Researcher: The target is a marsupial peptidylprolyl isomerase, and the binder is a nanobody, each numbered sequentially along its chain.

Target: MGVEIETISPGDGRTFPKKGQTCVVHYTGMLQNGKKFDSSRDRNKPFRFKIGRQEVIKGFEDGTAQMSLGQRAKLTCTPDVAYGATGHPGVIPANATLIFDVELLRSCRSQPDVHKPGPSPPAAGDPASSSLLTWN

Starting binder: QVQLVESGGGLVQAGGSLRLSCAASGSISDLSLMGWYRQAPGKQREVVATSTSSGETNYADSVKGRFTISRDNDKNTVDLQMNNLKPEDTADYYCRATHPLRINEEFKYWGQGTQVTVSS

The two are predicted to dock like this:
């Protein structure tokens, strides 16, 4: 619908992320001209986010939700499912189509970060949970 | 949580130079994008320069050729070397750390800012 998915390597075809689960992926994000703006592979650290929680841009979330465990795919996110006319100053221009090479490494049910980080929402040193919540 | 501490601001004559530094501490596992933004009185905050952990840099057109951003992933610092300063560079300069995929506010950290004043 606003994200197109092209499989690079198939997944298991059975295990799909469910709302509220944590997805663990590797990705490389590029502008349409091929310029890389971000990559978890360059950091050698998988990226984690909870699906169905609007933590990430819509196209990335919607595209990942359609991937099965182990799948690697190219997601093409038109601006309406990315940053729209505003862009992300300093990184993503206005009206940019984004391309992601994504590999779904794992999707898991709720994680042991049951202590709400209430006053300090992503714990420092925390749950290192590799925690997708801590640098923002 | 993440703390960002800026330093290096001050008063400088036009044509001079300053080097701003920003040190990040805390839970920084998602630090993918760091950069410098500025806000002049009565204006909206604007991007000055950004650097990803992959080494990609971007500059506002108004500072290209004069400013250089550099990042040390081991020290979790991002510096801004500002040369040939002009009065229009006068602003509060803010360090920012964020992730390009994330859209909620808890993943967008700002420093307290450091003032740069360029006199003519």
């Amino acid at each position: 619908m606003g994200v197109e998915i092209e499989t690079i390597s198939p997944g298991d075809g059975r295990t799909f992320p469910k709302k509220g689960q944590t997805c663990v992926v590797h990705y490389t994000g590029m502008l349409q001209n091929g310029k890389k703006f971000d990559s978890s592979r360059d950091r050698n650290k998988p990226f984690r986010f909870k699906i169905g929680r609007q933590e990430v841009i819509k196209g990335f979330e919607d595209g990942t939700a359609q991937m099965s465990l182990g799948q690697r795919a190219k997601l093409t996110c038109t601006p309406d499912v990315a940053y729209g006319a505003t862009g992300h100053p300093g990184v993503i221009p206005a009206n940019a189509t984004l391309i992601f090479d994504v590999e779904l490494l794992r999707s898991c049910r709720s994680q042991p970060d049951v202590h709400k980080p209430g006053p300090s929402p992503p714990a420092a040193g925390d749950p290192a949970s590799s925690s997708l919540l801590t640098w923002n | 949580q993440v703390q960002l501490v800026e330093s290096g601001g001050g008063l400088v004559q036009a044509g001079g130079s300053l080097r701003l530094s920003c040190a990040a501490s805390g839970s920084i596992s998602d630090l993918s994008l760091m950069g410098w933004y500025r806000q002049a009185p009565g204006k909206q905050r604007e991007v000055v320069a950004t650097s990803t952990s992959s080494g990609e840099t971007n500059y506002a057109d108004s500072v290209k050729g004069r400013f250089t951003i550099s990042r040390d992933n081991d020290k979790n610092t991002v510096d801004l070397q500002m040369n040939n300063l002009k009065p229009e560079d006068t602003a509060d300069y803010y360090c920012r750390a964020t992730h390009p995929l994330r859209i909620n506010e808890e993943f967008k950290y700002w420093g307290q800012g450091t003032q740069v004043t360029v006199s003519s």

What is the site like?

Modeller: It is a hydrophobic pocket lined by target Tyr27, Phe47, Ile57, Phe60 and Phe100, with Asp38 and Arg43 on its polar rim. Binder CDR3 reaches in with Leu101, while CDR1 and CDR2 meet the rim. All structures and binding effects here are computed predictions, not laboratory measurements.

Researcher: Is mutating serine 29 to threonine, in CDR1, going to weaken binding?

Modeller: No, predicted binding is about equal. Serine rests against target Lys45, whereas threonine only grazes target Arg43 in a shifted pose. The starting design remains our baseline, the best so far.

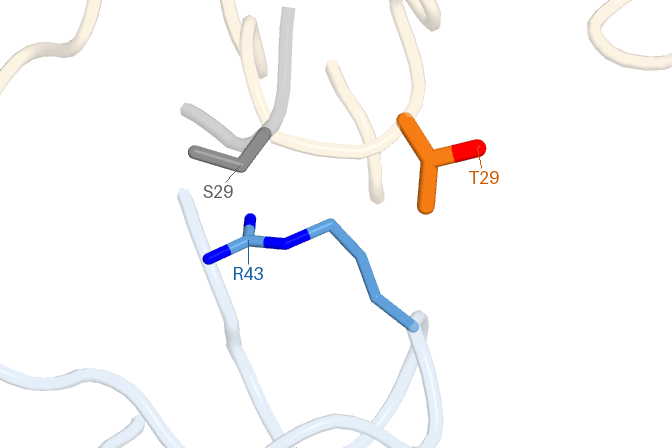
Serine 29 (gray) to threonine (orange), with target Arg43 (blue). Throughout, dashed lines are the polar contacts of just the one model drawn; the text follows the consensus of the predictions, so the two can differ.

Researcher: Does the serine 29 to proline candidate retain less affinity?

Modeller: No, predicted affinity is similar, so the baseline stays. Proline has no lasting contact, suggesting that serine's packing against target Lys45 is dispensable.

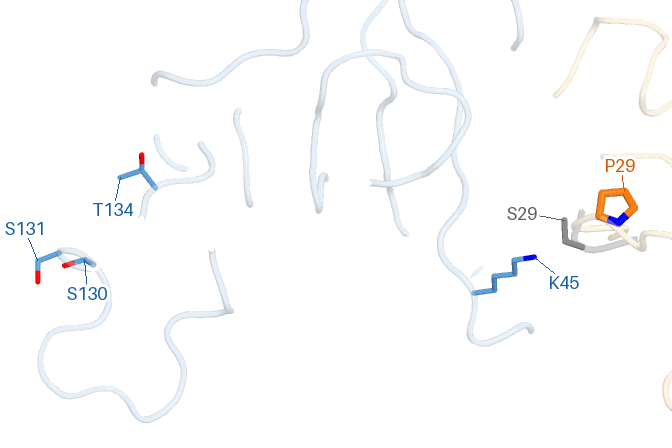
Serine 29 to proline, with target Lys45 and Ser131.

Researcher: Tell me whether glutamate 56 to methionine in CDR2, with phenylalanine 107 to tyrosine in CDR3, improves affinity.

Modeller: Yes, predicted affinity improves, and both enter the baseline. Glutamate only brushes target Lys35 and Lys36, while methionine packs against target Lys35 and Phe37. Position 107 has no steady contact in either pose, so nonpolar packing by methionine is a plausible cause, though neither mutation is tested alone.

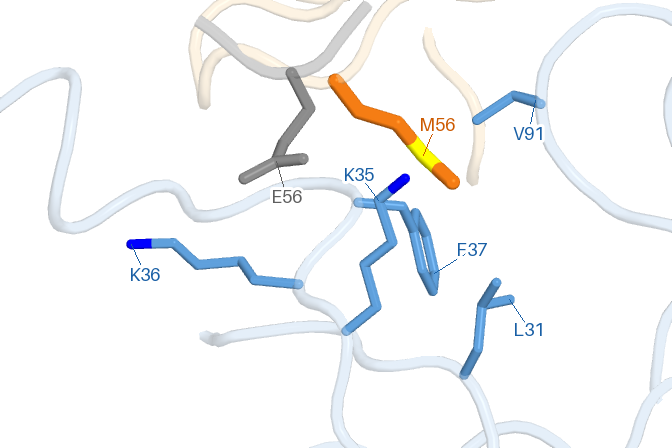
Glutamate 56 to methionine, with target Lys35, Lys36 and Phe37.

Researcher: Might serine 29 to glutamine, with serine 53 to glutamine in CDR2, bind more poorly?

Modeller: No, similar binding is expected, and neither is kept. Binder Gln29 still lies against target Lys45, and binder Gln53 preserves serine's hydrogen bond to target Arg43.

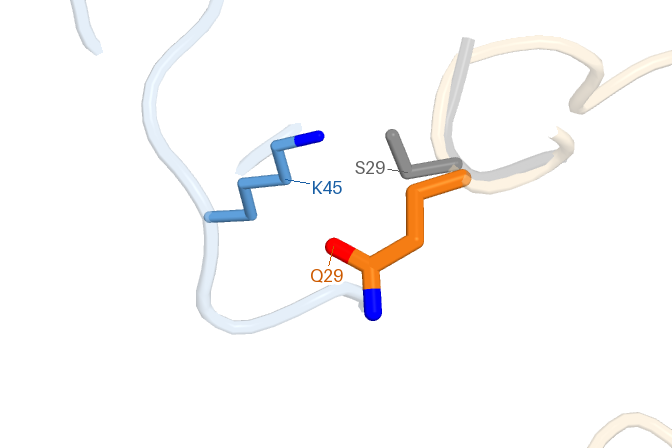
Serine 29 to glutamine, with target Lys45.

Researcher: Will serine 54 to proline in CDR2, with isoleucine 103 to leucine in CDR3, bind worse?

Modeller: No, about equally in the prediction, so the baseline stands. Proline trades hydrogen bonds to target Ser39 and Asp42 for packing against Phe37. Leucine, like isoleucine, covers target Val56 and Ile57 and keeps the backbone bond to Glu55.

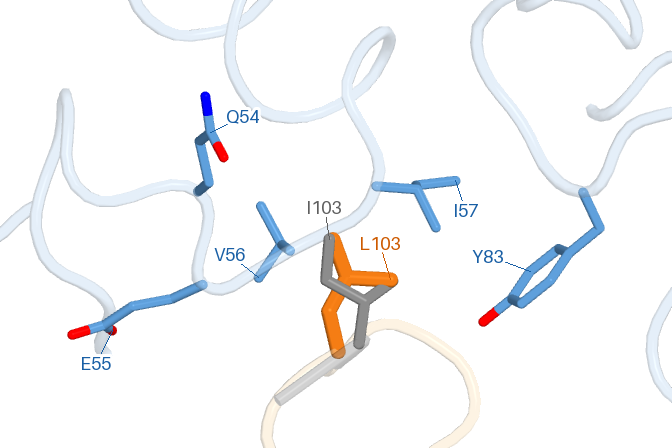
Isoleucine 103 to leucine, with target Glu55, Val56 and Ile57.

Researcher: Does combining threonine 50 to arginine, proline 100 to leucine and isoleucine 103 to threonine leave less affinity?

Modeller: No, this candidate is predicted to hold more, and becomes the baseline. In CDR2, arginine bonds to the backbone of target Pro89 instead of Gly90. In CDR3, leucine gives up target Phe37 but reaches His88 and Val91, while threonine adds hydrogen bonds to the target backbone at Gln54 and Glu55. Any of the three could contribute.

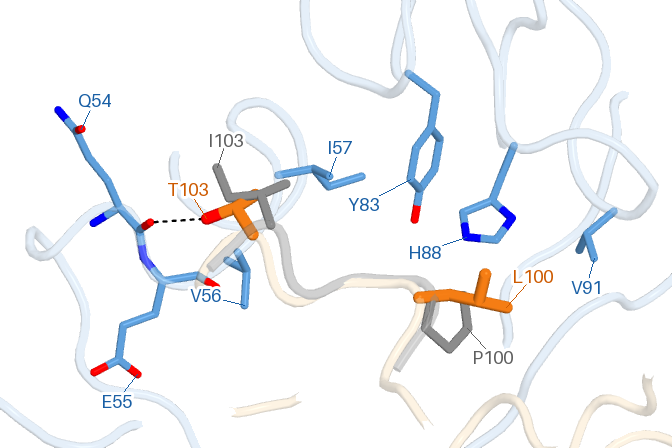
Isoleucine 103 to threonine and proline 100 to leucine, with target Gln54, Glu55, His88 and Val91.

Researcher: Does affinity improve with aspartate 30 to asparagine, leucine 33 to methionine and asparagine 58 to aspartate?

Modeller: No, modelled affinity is steady, and none is kept. In CDR1, light touches become packing, Asn30 against target Phe47 and binder Met33 against target His88 and Val91. CDR2 position 58 stays on target Gly90. Binder Leu100 loses target Val91, perhaps offsetting the gains.

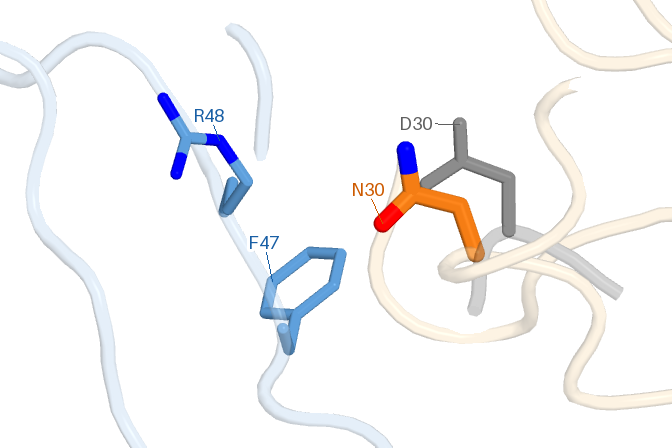
Aspartate 30 to asparagine, with target Phe47 and Arg48.

Researcher: Might leucine 31 to tryptophan, with leucine 101 to glutamate, bind more poorly?

Modeller: Yes, far poorer binding is expected, so both are dropped. CDR1 position 31 grazes target Arg43 either way. Glutamate hydrogen-bonds to target Tyr27 but loses most of leucine's pocket packing. Placing a negative charge in a hydrophobic pocket, near target Asp38, is probably costly.

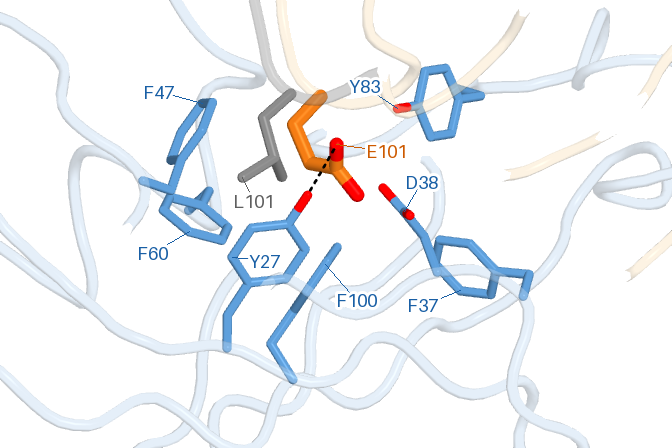
Leucine 101 to glutamate, with target Tyr27, Asp38 and Phe60.

Researcher: Is aspartate 30 to glutamate going to bind worse?

Modeller: No, it is predicted to bind better, and joins the baseline. Both side chains only skim target Phe47, so local contacts don't explain the gain. Elsewhere, binder Gln1, Ile28 and Leu101 gain packing against target Lys116, Lys45 and Val56, respectively.

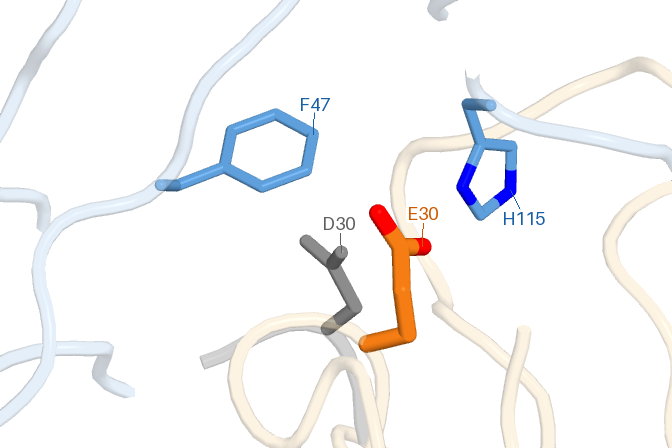
Aspartate 30 to glutamate, with target Phe47 and His115.

Researcher: Does serine 32 to asparagine, in CDR1, retain less affinity?

Modeller: Yes, far less in the prediction, so serine stays. Both hydrogen-bond to target Asp38, but the pose shifts, breaking binder Thr52's bond to the target Phe37 backbone and the packing against target Lys116 and Lys45. The larger amide may not fit.

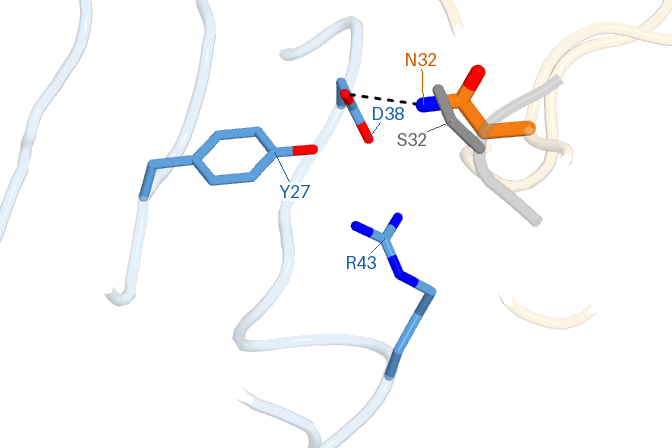
Serine 32 to asparagine, with target Tyr27, Asp38 and Arg43.

Researcher: Tell me whether leucine 101 to arginine, with asparagine 104 to proline, improves affinity.

Modeller: No, predicted affinity drops sharply, and the baseline holds. No reliable pose emerges, so the new contacts are unknown. Leucine fills the pocket, while asparagine merely brushes target Glu55. Arginine's charge may suit the pocket badly, and proline may distort CDR3.

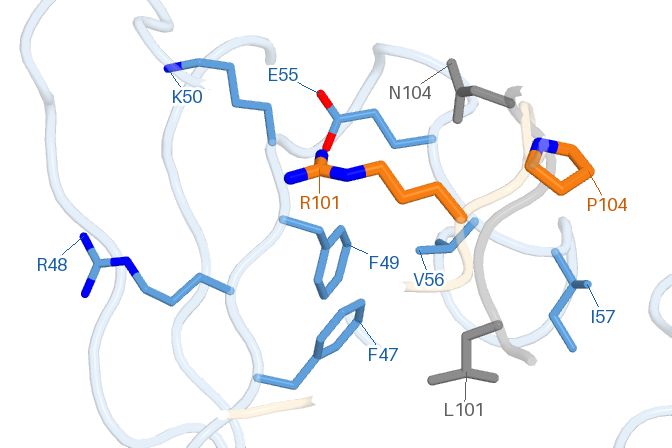
Leucine 101 to arginine and asparagine 104 to proline, overlaid on the baseline pose with target Phe47 and Glu55.

Researcher: Might leucine 33 to serine, serine 53 to threonine and leucine 101 to tyrosine weaken binding?

Modeller: Yes, much weaker binding is expected, and none is kept. The pose is uncertain. Tyrosine may crowd leucine's pocket, and threonine may disturb serine's bonds to target Asp38, Ser39 and Arg43. Binder Leu33 has little contact to lose.

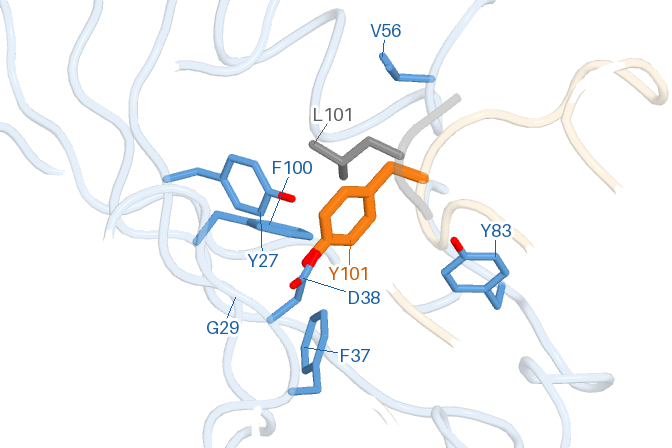
Leucine 101 to tyrosine, with target Tyr27, Val56 and Phe100.

Researcher: Will a candidate with serine 32 to phenylalanine, threonine 52 to leucine and tyrosine 107 to leucine bind worse?

Modeller: Yes, far worse as modelled, so it is discarded. Binder positions 32 and 52 gain packing against target Val91 but lose their hydrogen bonds to target Asp38 and the Phe37 backbone. Binder Tyr107, which by now touches target His115, loses that contact as leucine. The added packing apparently cannot compensate.

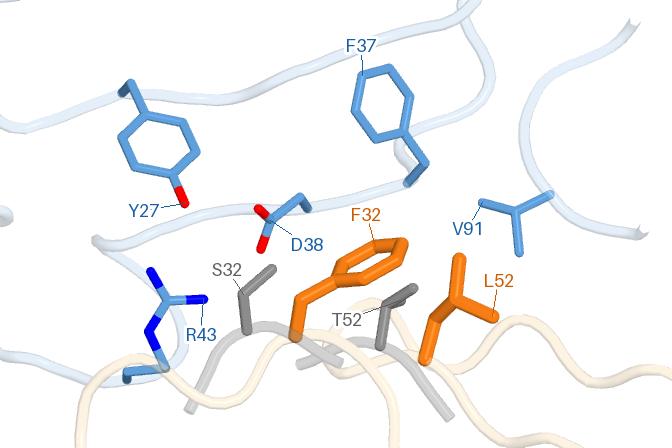
Serine 32 to phenylalanine and threonine 52 to leucine, with target Phe37, Asp38 and Val91.

Researcher: Does serine 32 to valine retain less affinity?

Modeller: Yes, predicted affinity is far lower, and serine stays. Valine touches target Asp38 but cannot replace the hydrogen bond, and the pose shifts. Taken with asparagine, this suggests the position needs both small size and a hydrogen-bond donor.

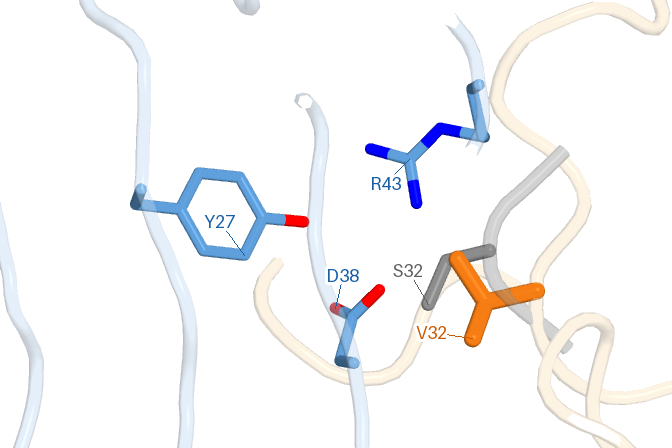
Serine 32 to valine, with target Tyr27, Asp38 and Arg43.

Researcher: Does arginine 50 to isoleucine, with glutamate 105 to methionine, improve affinity?

Modeller: No, computed affinity falls steeply, leaving the baseline unchanged. Isoleucine lies against target Gly90 and Val91, without arginine's bond to target Pro89 or its contact with Trp135. CDR3 position 105 has no stable contact either way, so losing arginine is the likelier cause.

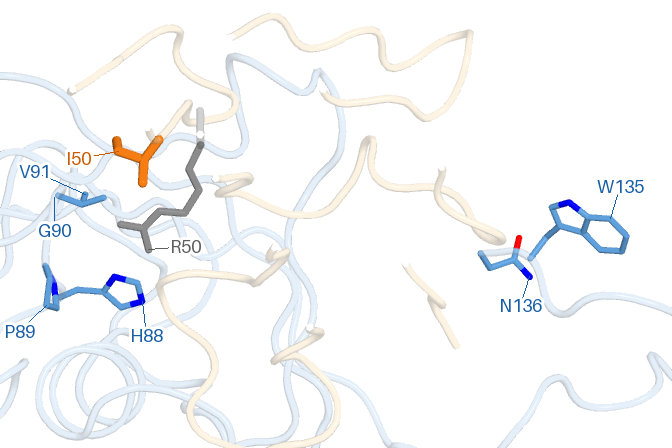
Arginine 50 to isoleucine, with target Pro89, Gly90, Val91 and Trp135.

Researcher: Might leucine 31 to tyrosine, with serine 53 to leucine, bind more poorly?

Modeller: Yes, far poorer binding is expected, and neither is kept. Tyrosine loses a faint touch on target Arg43. Binder Leu53 still meets that arginine but forfeits the hydrogen bonds to target Asp38, Ser39 and Arg43. Since glutamine is tolerated there in an earlier candidate, polarity may be what matters.

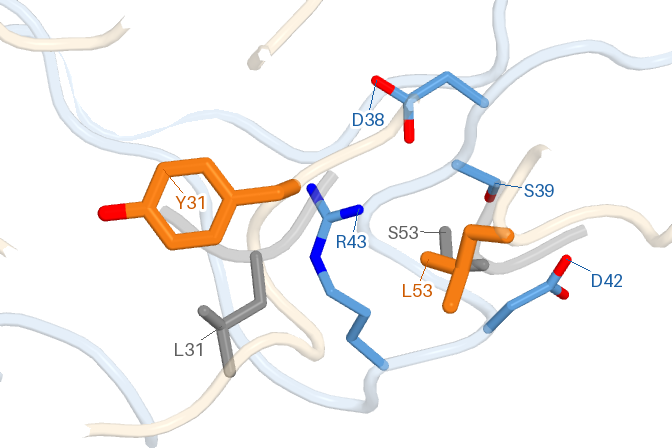
Serine 53 to leucine and leucine 31 to tyrosine, with target Asp38, Ser39 and Arg43.

Researcher: Are serine 32 to arginine, leucine 101 to alanine and tyrosine 109 to leucine going to worsen binding?

Modeller: Yes, predicted binding is far worse, with no dependable pose, so the baseline stays. Alanine is probably too small for the pocket. The other mutations put at risk serine's hydrogen bond to target Asp38 and the CDR3 tyrosine's bond to target His115.

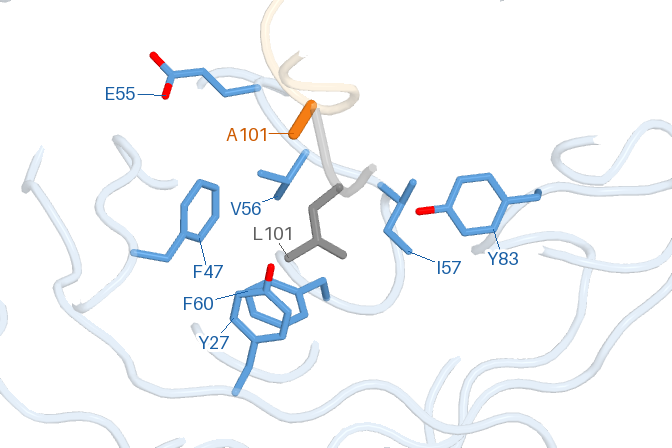
Leucine 101 to alanine, overlaid on the baseline pose with target Tyr27, Phe47 and Phe60.

Researcher: Which design is best overall?

Modeller: The one carrying Glu30, Arg50, Met56, Leu100, Thr103 and Tyr107, which is predicted to bind far better than the start, with a confidently modelled interface.

Final binder: QVQLVESGGGLVQAGGSLRLSCAASGSISELSLMGWYRQAPGKQREVVARSTSSGMTNYADSVKGRFTISRDNDKNTVDLQMNNLKPEDTADYYCRATHLLRTNEEYKYWGQGTQVTVSS

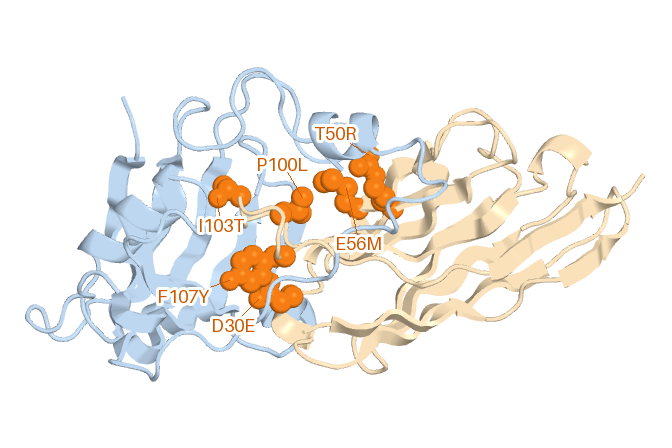
The final complex, with the target pale blue, the binder pale orange and mutated side chains as orange spheres.

Researcher: What does this target want from a binder?

Modeller: The predictions favor leucine at binder position 101 in the pocket. Around it, binder His99 bonds to target Tyr27, binder Leu100 covers target His88 and Val91, binder Arg102 pairs with target Glu55, and binder Thr103 bonds to the target backbone.

At the rim, they favor hydrogen-bonding side chains, especially binder Ser32, along with Arg50, Thr52 and Ser53, plus nonpolar Met56 against target Phe37. Binder Glu30 is preferred for unclear reasons, while position 29 is tolerant.

They disfavor enlarging binder Ser32 or making those rim donors hydrophobic. Charged, aromatic or tiny replacements for binder Leu101 also appear best avoided, although each comes alongside other mutations.